The surface we are looking at belongs to a bacterial enzyme, 2-C-methyl-D-erythritol 4-phosphate cytidylyltransferase. It is a hydrophobic patch formed by a helix near the C-terminus and the loop before it, with charged side chains around the rim. A 72-residue minibinder lays two helices across it. Every structure here, and every effect on binding, is predicted by computation rather than measured.

Here is the target: MKTTIYPLIVAAGTGSRFGANRPKQYLKIGTKSVLAHSISRLNHPDLDALTVVIAHDDAYIQNEMLDIQSSFDQTVYYTTGGDERWQSVMNGLNKICAEGGQDNDWVLIHDAARPCLPYADLDRLIHKIKSNQCNAAILATAVVDTLKFAKDNQISHTVSRDDLWQALTPQVFKIGVLKSAFEFVITNRLQITDEASACEAMGESVAIVPASRMNIKLTYPDDLPLMEKILSGLFDELV

And here is the starting binder: DFEDNLDEEQARVYLESLEKQFEKIFEAYQEVKASGGDGGDVIEELIEQAEKIARKMERAARRLRQLRKRRR

Predicted starting complex, target first:
Amino acid sequence: MKTTIYPLIVAAGTGSRFGANRPKQYLKIGTKSVLAHSISRLNHPDLDALTVVIAHDDAYIQNEMLDIQSSFDQTVYYTTGGDERWQSVMNGLNKICAEGGQDNDWVLIHDAARPCLPYADLDRLIHKIKSNQCNAAILATAVVDTLKFAKDNQISHTVSRDDLWQALTPQVFKIGVLKSAFEFVITNRLQITDEASACEAMGESVAIVPASRMNIKLTYPDDLPLMEKILSGLFDELV
Amino acid sequence: DFEDNLDEEQARVYLESLEKQFEKIFEAYQEVKASGGDGGDVIEELIEQAEKIARKMERAARRLRQLRKRRR
């Protein structure tokens, strides 16, 4: 049975936490935006058409479309998101389905500000879902830092790191399962932080695929030189 | 290239070792940045090491793709 996997990039955030004059996914590393780099890392023979979800008031995407299309080797679709991440993902799913995606197909959801995804990590994630052993899987890395539980700026205790993981993207889901999970969350008025947590709330099992710490999300401007050098290494496969 | 001579198990082990090396470099990078100041030469060295590891990881991944195409 053929597995069809549709990548989806959520680029609807404003990046106000980052402190720049423009959303962080539109900052440049070399000649291309962080968004274009994040898209280029999704080139994999088992992935189909990409959907890019932009903010409803996005002022930047028009200037990026040529670079984005040159960065991805399949069709690129665009749609607008909503006020919350889950609404943006839902709008992306609706676009995928309007273009032929079905409930037994998969959506692979990636952050617009993660330009350093190693190919091996993406490939392992795709093989996990092709093994037909799960309906949902995410990249994650084990927590290595000491974690403190605190309230009102007072430490209560150190949290055990055993079995704790930091969630990364991509995250991959059967489309029908993710739709059901969002419906469950909406109906029960639950709070979620990522797409995996919607599935967890519904009781769906979510598999972990261990992944490299290299898959850094752009959070601080000071990390741009590191990200540029990682990207230089990641794209040197032809040398 | 070194990676082109690895068998599948060797390439997997090598890739795993590179991932661990990157973790150590990234931890060092974070510590120097948290110290607030005089780490410019050290940070640049760590960043150069990160680039080298990323390159080796992609070459190992390429080798694994090639070996999978041949393997039955």

The binder's first helix sets Phe22 and Phe26 against the patch, while its second brings Ile47, Ala54 and Met57. Between them, they cover the target's Met214, Ile216, Leu226, Ile230 and Leu234. Each variant is built on the best design so far, the parent sequence, and is compared with it. All swaps are in the binder.

We begin with E23D/F26S/K33M/A50F, which is computed to be strongly unfavorable. In the parent, Phe26 rests on the target's Arg213, Ile216 and Leu226, Glu23 leans on Arg213, and Lys33 pairs with the acidic Asp222 and Asp223. The variant gives up a ring and a positive charge, and adds bulk where Ala50 grazes the patch. It has no reliable pose, and we cannot single out a cause.

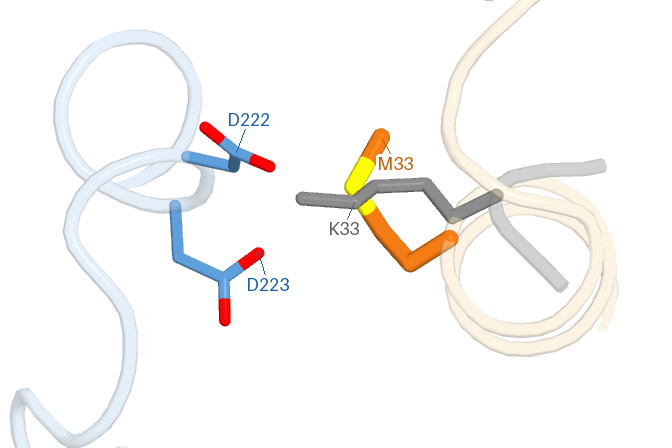
K33M overlaid on the parent's pose near Asp222 and Asp223, with the old side chain gray, the new one orange and target residues blue. Throughout, dashed lines are the polar contacts of just the one model drawn; the text follows the consensus of the predictions, so the two can differ.

E19D/E23V/E27L/A54L is also computed to be very unfavorable, with no dependable placement. The parent's Ala54 nestles among the target's Met214, Ile230, Gly233 and Leu234, where leucine may not fit. But shortening Glu19, the partner of the target's Arg124, or removing the other acids could matter too.

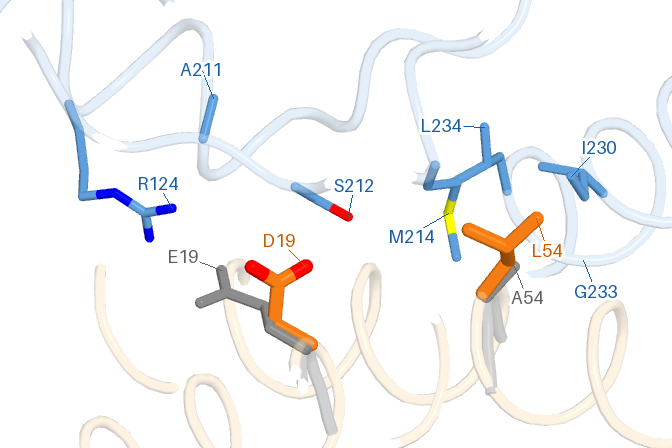
A54L and E19D overlaid on the parent's pose, with target Arg124, Met214, Ile230 and Leu234.

The single swap E27D is computed to be favorable. Glu27, on the first helix, only brushes the target's Val144, whereas Asp27 forms a salt bridge with Arg213. The shorter side chain seems to place the same charge more usefully, despite lost contacts from the binder's Phe22, Tyr29 and Met57. This becomes the parent sequence.

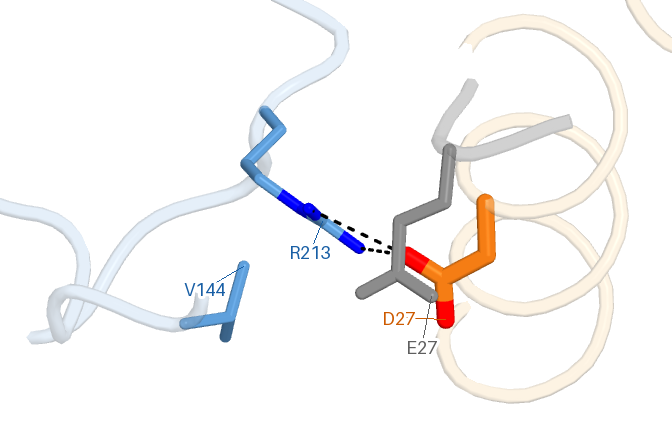
E27D with target Val144 and Arg213.

For F26E, the computed effect is heavily unfavorable. A carboxylate replaces the ring lying on the target's Arg213, Ile216 and Leu226, and no trustworthy pose emerges. An acid might suit the arginine, but it is probably a poor cover for the hydrophobic side chains.

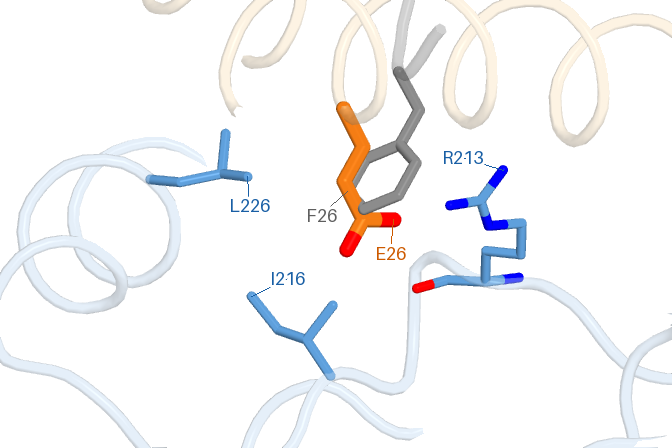
F26E with target Arg213, Ile216 and Leu226.

Near the end of the second helix, K69R is computed to be unfavorable. Lys69 has no lasting contact with the target, and Arg69 just skims Pro45. The charge is unchanged, and the contacts do not explain the loss.

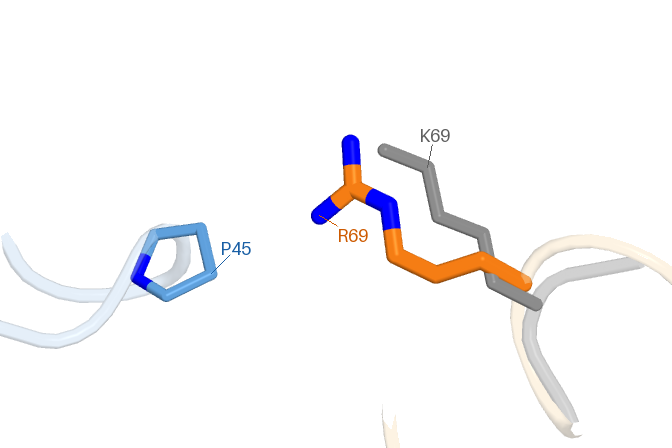
K69R with target Pro45.

R72T is computed to be about neutral. Neither arginine nor threonine at the binder's tail engages the target consistently, and we keep the parent sequence.

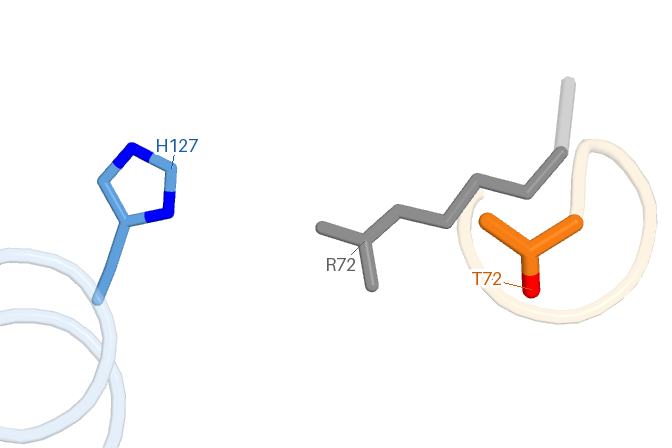
R72T with target His127.

R65S, on the second helix, is computed to be favorable. Arg65 lies against the target's Pro45 and Tyr119 and hydrogen bonds to the tyrosine. Serine lets go of Pro45 but keeps both interactions with Tyr119, and the binder's Tyr29 regains a hydrogen bond to Asp223. Perhaps a small hydroxyl does this job more cheaply than a long, flexible chain that must be held still. Ser65 joins Asp27 in the parent.

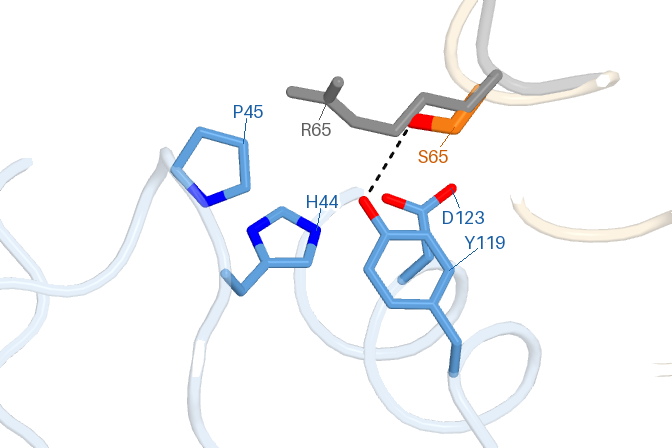
R65S with target His44, Pro45, Tyr119 and Asp123.

Now take F26V/E51T/E58F/R59H, computed to be sharply unfavorable. Besides shrinking the ring at 26, it removes the charges that link Glu51 to the target's Lys229, Glu58 to Arg41, and Arg59 to Asp236. The complex has no convincing pose, and any of these losses could contribute.

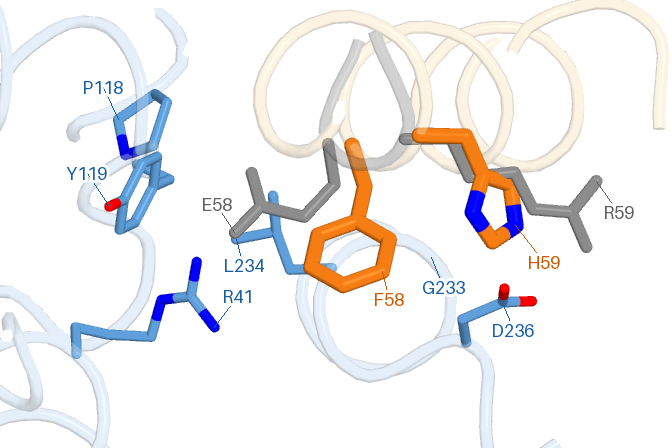
E58F and R59H overlaid on the parent's pose, with target Arg41, Tyr119, Leu234 and Asp236.

E19S alone is computed to be strongly unfavorable. Glu19 reaches from the first helix to form a salt bridge with the target's Arg124, although it also sits near the like charge of Asp121. With serine, the binder's placement becomes uncertain. Serine lacks both the charge and the reach, and either may count.

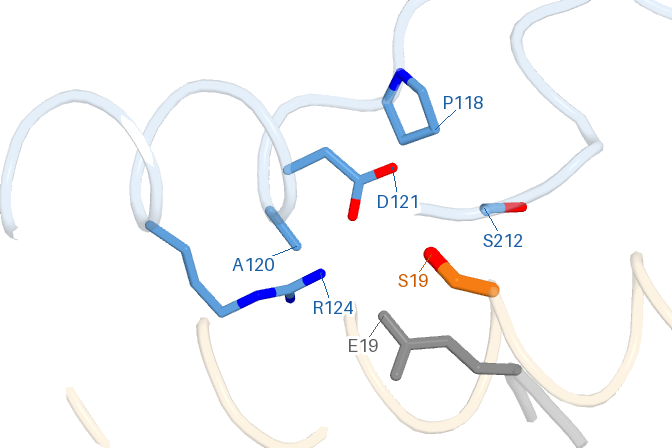
E19S with target Ala120, Asp121, Arg124 and Ser212.

The combination E19Q/A50V/E51Q/R59N is computed to be unfavorable. Val50 makes fuller contact with the target's Leu226 and Ile230, but the amides give up the salt bridges to Arg124, Lys229 and Asp236, which plausibly costs more. Gln51 still lies along Lys229 and Ser232, though without the hydrogen bond to the serine, and Gln19 settles against Ser212. Notice that a pose survives without a charge at 19, which suggests that length matters there too. The parent stays.

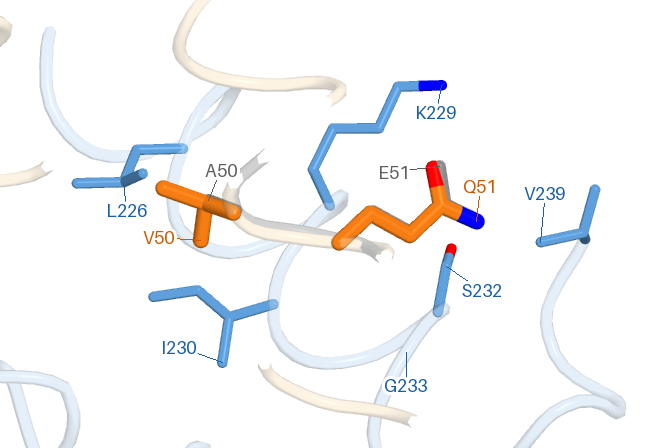
E51Q and A50V with target Leu226, Lys229, Ile230 and Ser232.

With F26Y/V42I/E51K/A61S, the result is computed to be very unfavorable, and the pose is unresolved. Lysine at 51 would face the target's Lys229, trading attraction for repulsion. Hydroxyls also arrive at Phe26 and at Ala61, which sits against the target's Tyr119 and Ala120, while Val42 has no regular target contact to lose. The charge reversal is a suspect, but it is not tested alone.

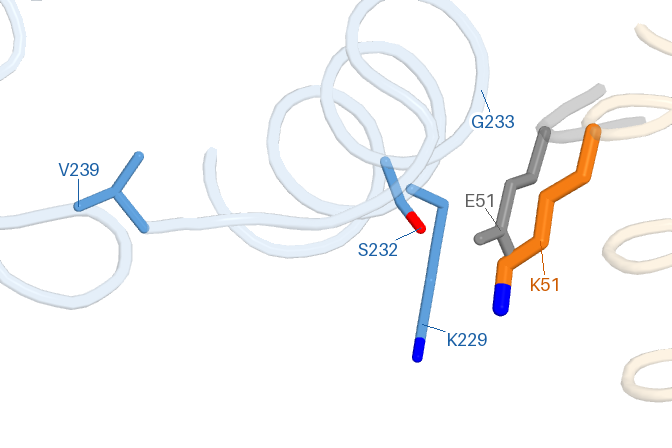
E51K with target Lys229, Ser232 and Gly233.

L15I/E23D/F26E/E51R is likewise computed to be unfavorable by a wide margin, leaving no reliable pose. It repeats the acid at 26 and puts another positive charge opposite the target's Lys229. It also reshapes Leu15, which touches the target's Ala120, and shortens Glu23, which in this parent holds Arg213 through a salt bridge and backbone hydrogen bonds.

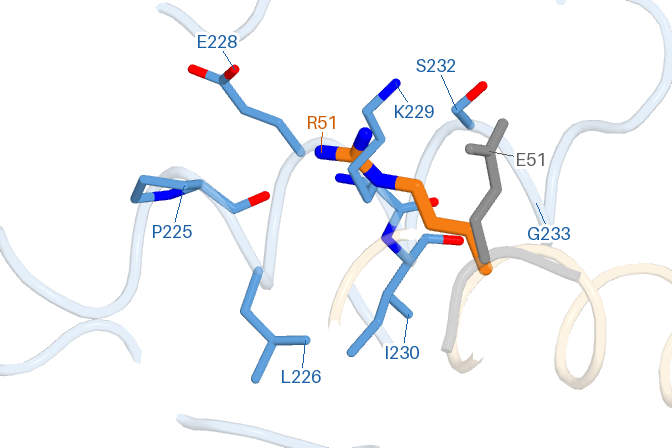
E51R overlaid on the parent's pose, with target Glu228, Lys229 and Ser232.

F26E by itself, now on the parent carrying Ser65, is computed to be strongly unfavorable again. This time we have a pose to inspect, a shifted one. Glu26 forms a salt bridge with the target's Arg213 but abandons Ile216 and Leu226. Meanwhile the binder's Glu23 loses its own bridge to Arg213, and Tyr29 its hydrogen bond to Asp223. The new ion pair apparently cannot repay the lost hydrophobic packing.

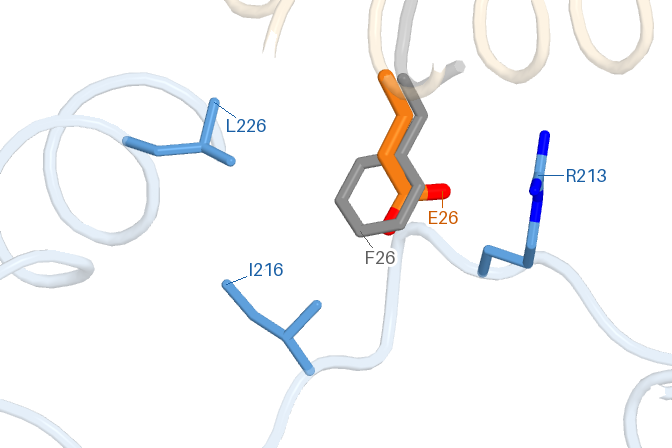
F26E with target Arg213, Ile216 and Leu226.

For D27P/K33R/R59E/K69R, the computed outcome is heavily unfavorable. Arg33 gains packing and a backbone hydrogen bond at the target's Asp222, and Arg69 finds no steady partner. Pro27 drops the salt bridge to Arg213 and may distort the first helix. Glu59 puts a negative charge beside Asp236, and the binder's Arg55 loses its bridge to that aspartate as well. These losses probably outweigh the gain at 33.

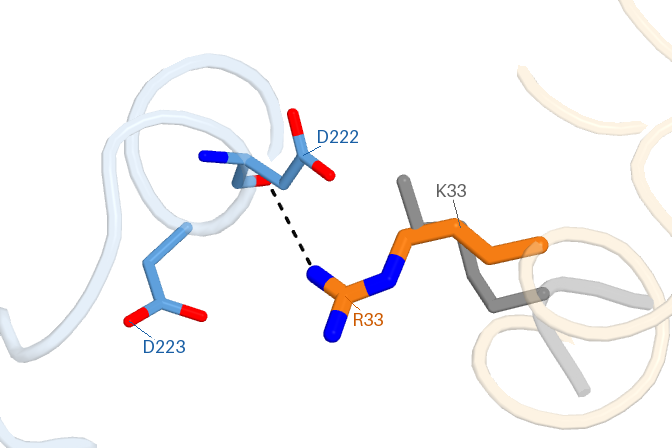
K33R with target Asp222 and Asp223.

I47L/E58D/K69R/R70E is computed to be favorable. Leu47 covers the target's Pro225, Leu226 and Lys229, just as isoleucine does. Asp58 keeps the salt bridge to Arg41 and the contact with Leu234, while releasing Tyr119. Arg69 now rests on Pro45, and position 70 stays clear of the target. The binder's Ser65 switches its hydrogen bond from Tyr119 to Asp123, and Glu23 and Tyr29 each give up a hydrogen bond. No one swap can take the credit, least of all K69R, which is unfavorable alone in an earlier parent. All four are kept.

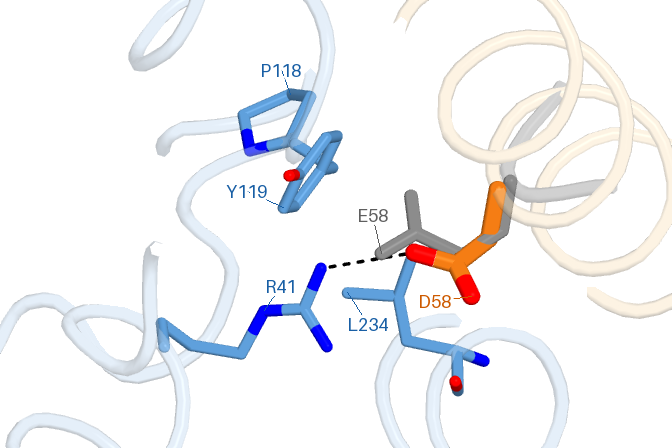
E58D with target Arg41, Pro118, Tyr119 and Leu234.

That gives us the best design, carrying E27D/I47L/E58D/R65S/K69R/R70E. It is computed to be far more favorable than the start, with a confidently predicted interface.

Its sequence is: DFEDNLDEEQARVYLESLEKQFEKIFDAYQEVKASGGDGGDVIEELLEQAEKIARKMDRAARRLSQLRRERR

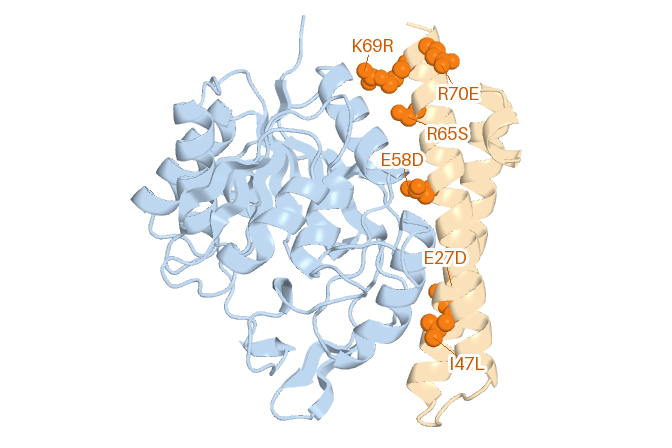
The final complex, with the target pale blue, the binder pale orange and side chains that differ from the start as orange spheres.

So what does this target want? The predictions favor a hydrophobic center, with phenylalanine at binder position 26 covering the target's Ile216 and Leu226. Around it, the best design keeps Phe22, Leu47, Met57 and the small Ala54 and Ala61, though none of these is tested alone.

At the rim, the predictions favor matching charges. Binder Glu19 meets Arg124, Glu23 and Asp27 meet Arg213, Glu48 and Glu51 meet Lys229, and Asp58 meets Arg41. In the other direction, binder Lys33 faces Asp222, and Arg55 and Arg59 face Asp236. A small polar residue suits position 65, beside the target's Tyr119, while the tail at 72 seems to matter little.

The clearest things to avoid are an acid at 26 and a serine at 19. On the weaker evidence of combined swaps, the predictions also argue against bulk at 54, proline at 27, and neutralizing or reversing the charges at 51 and 59.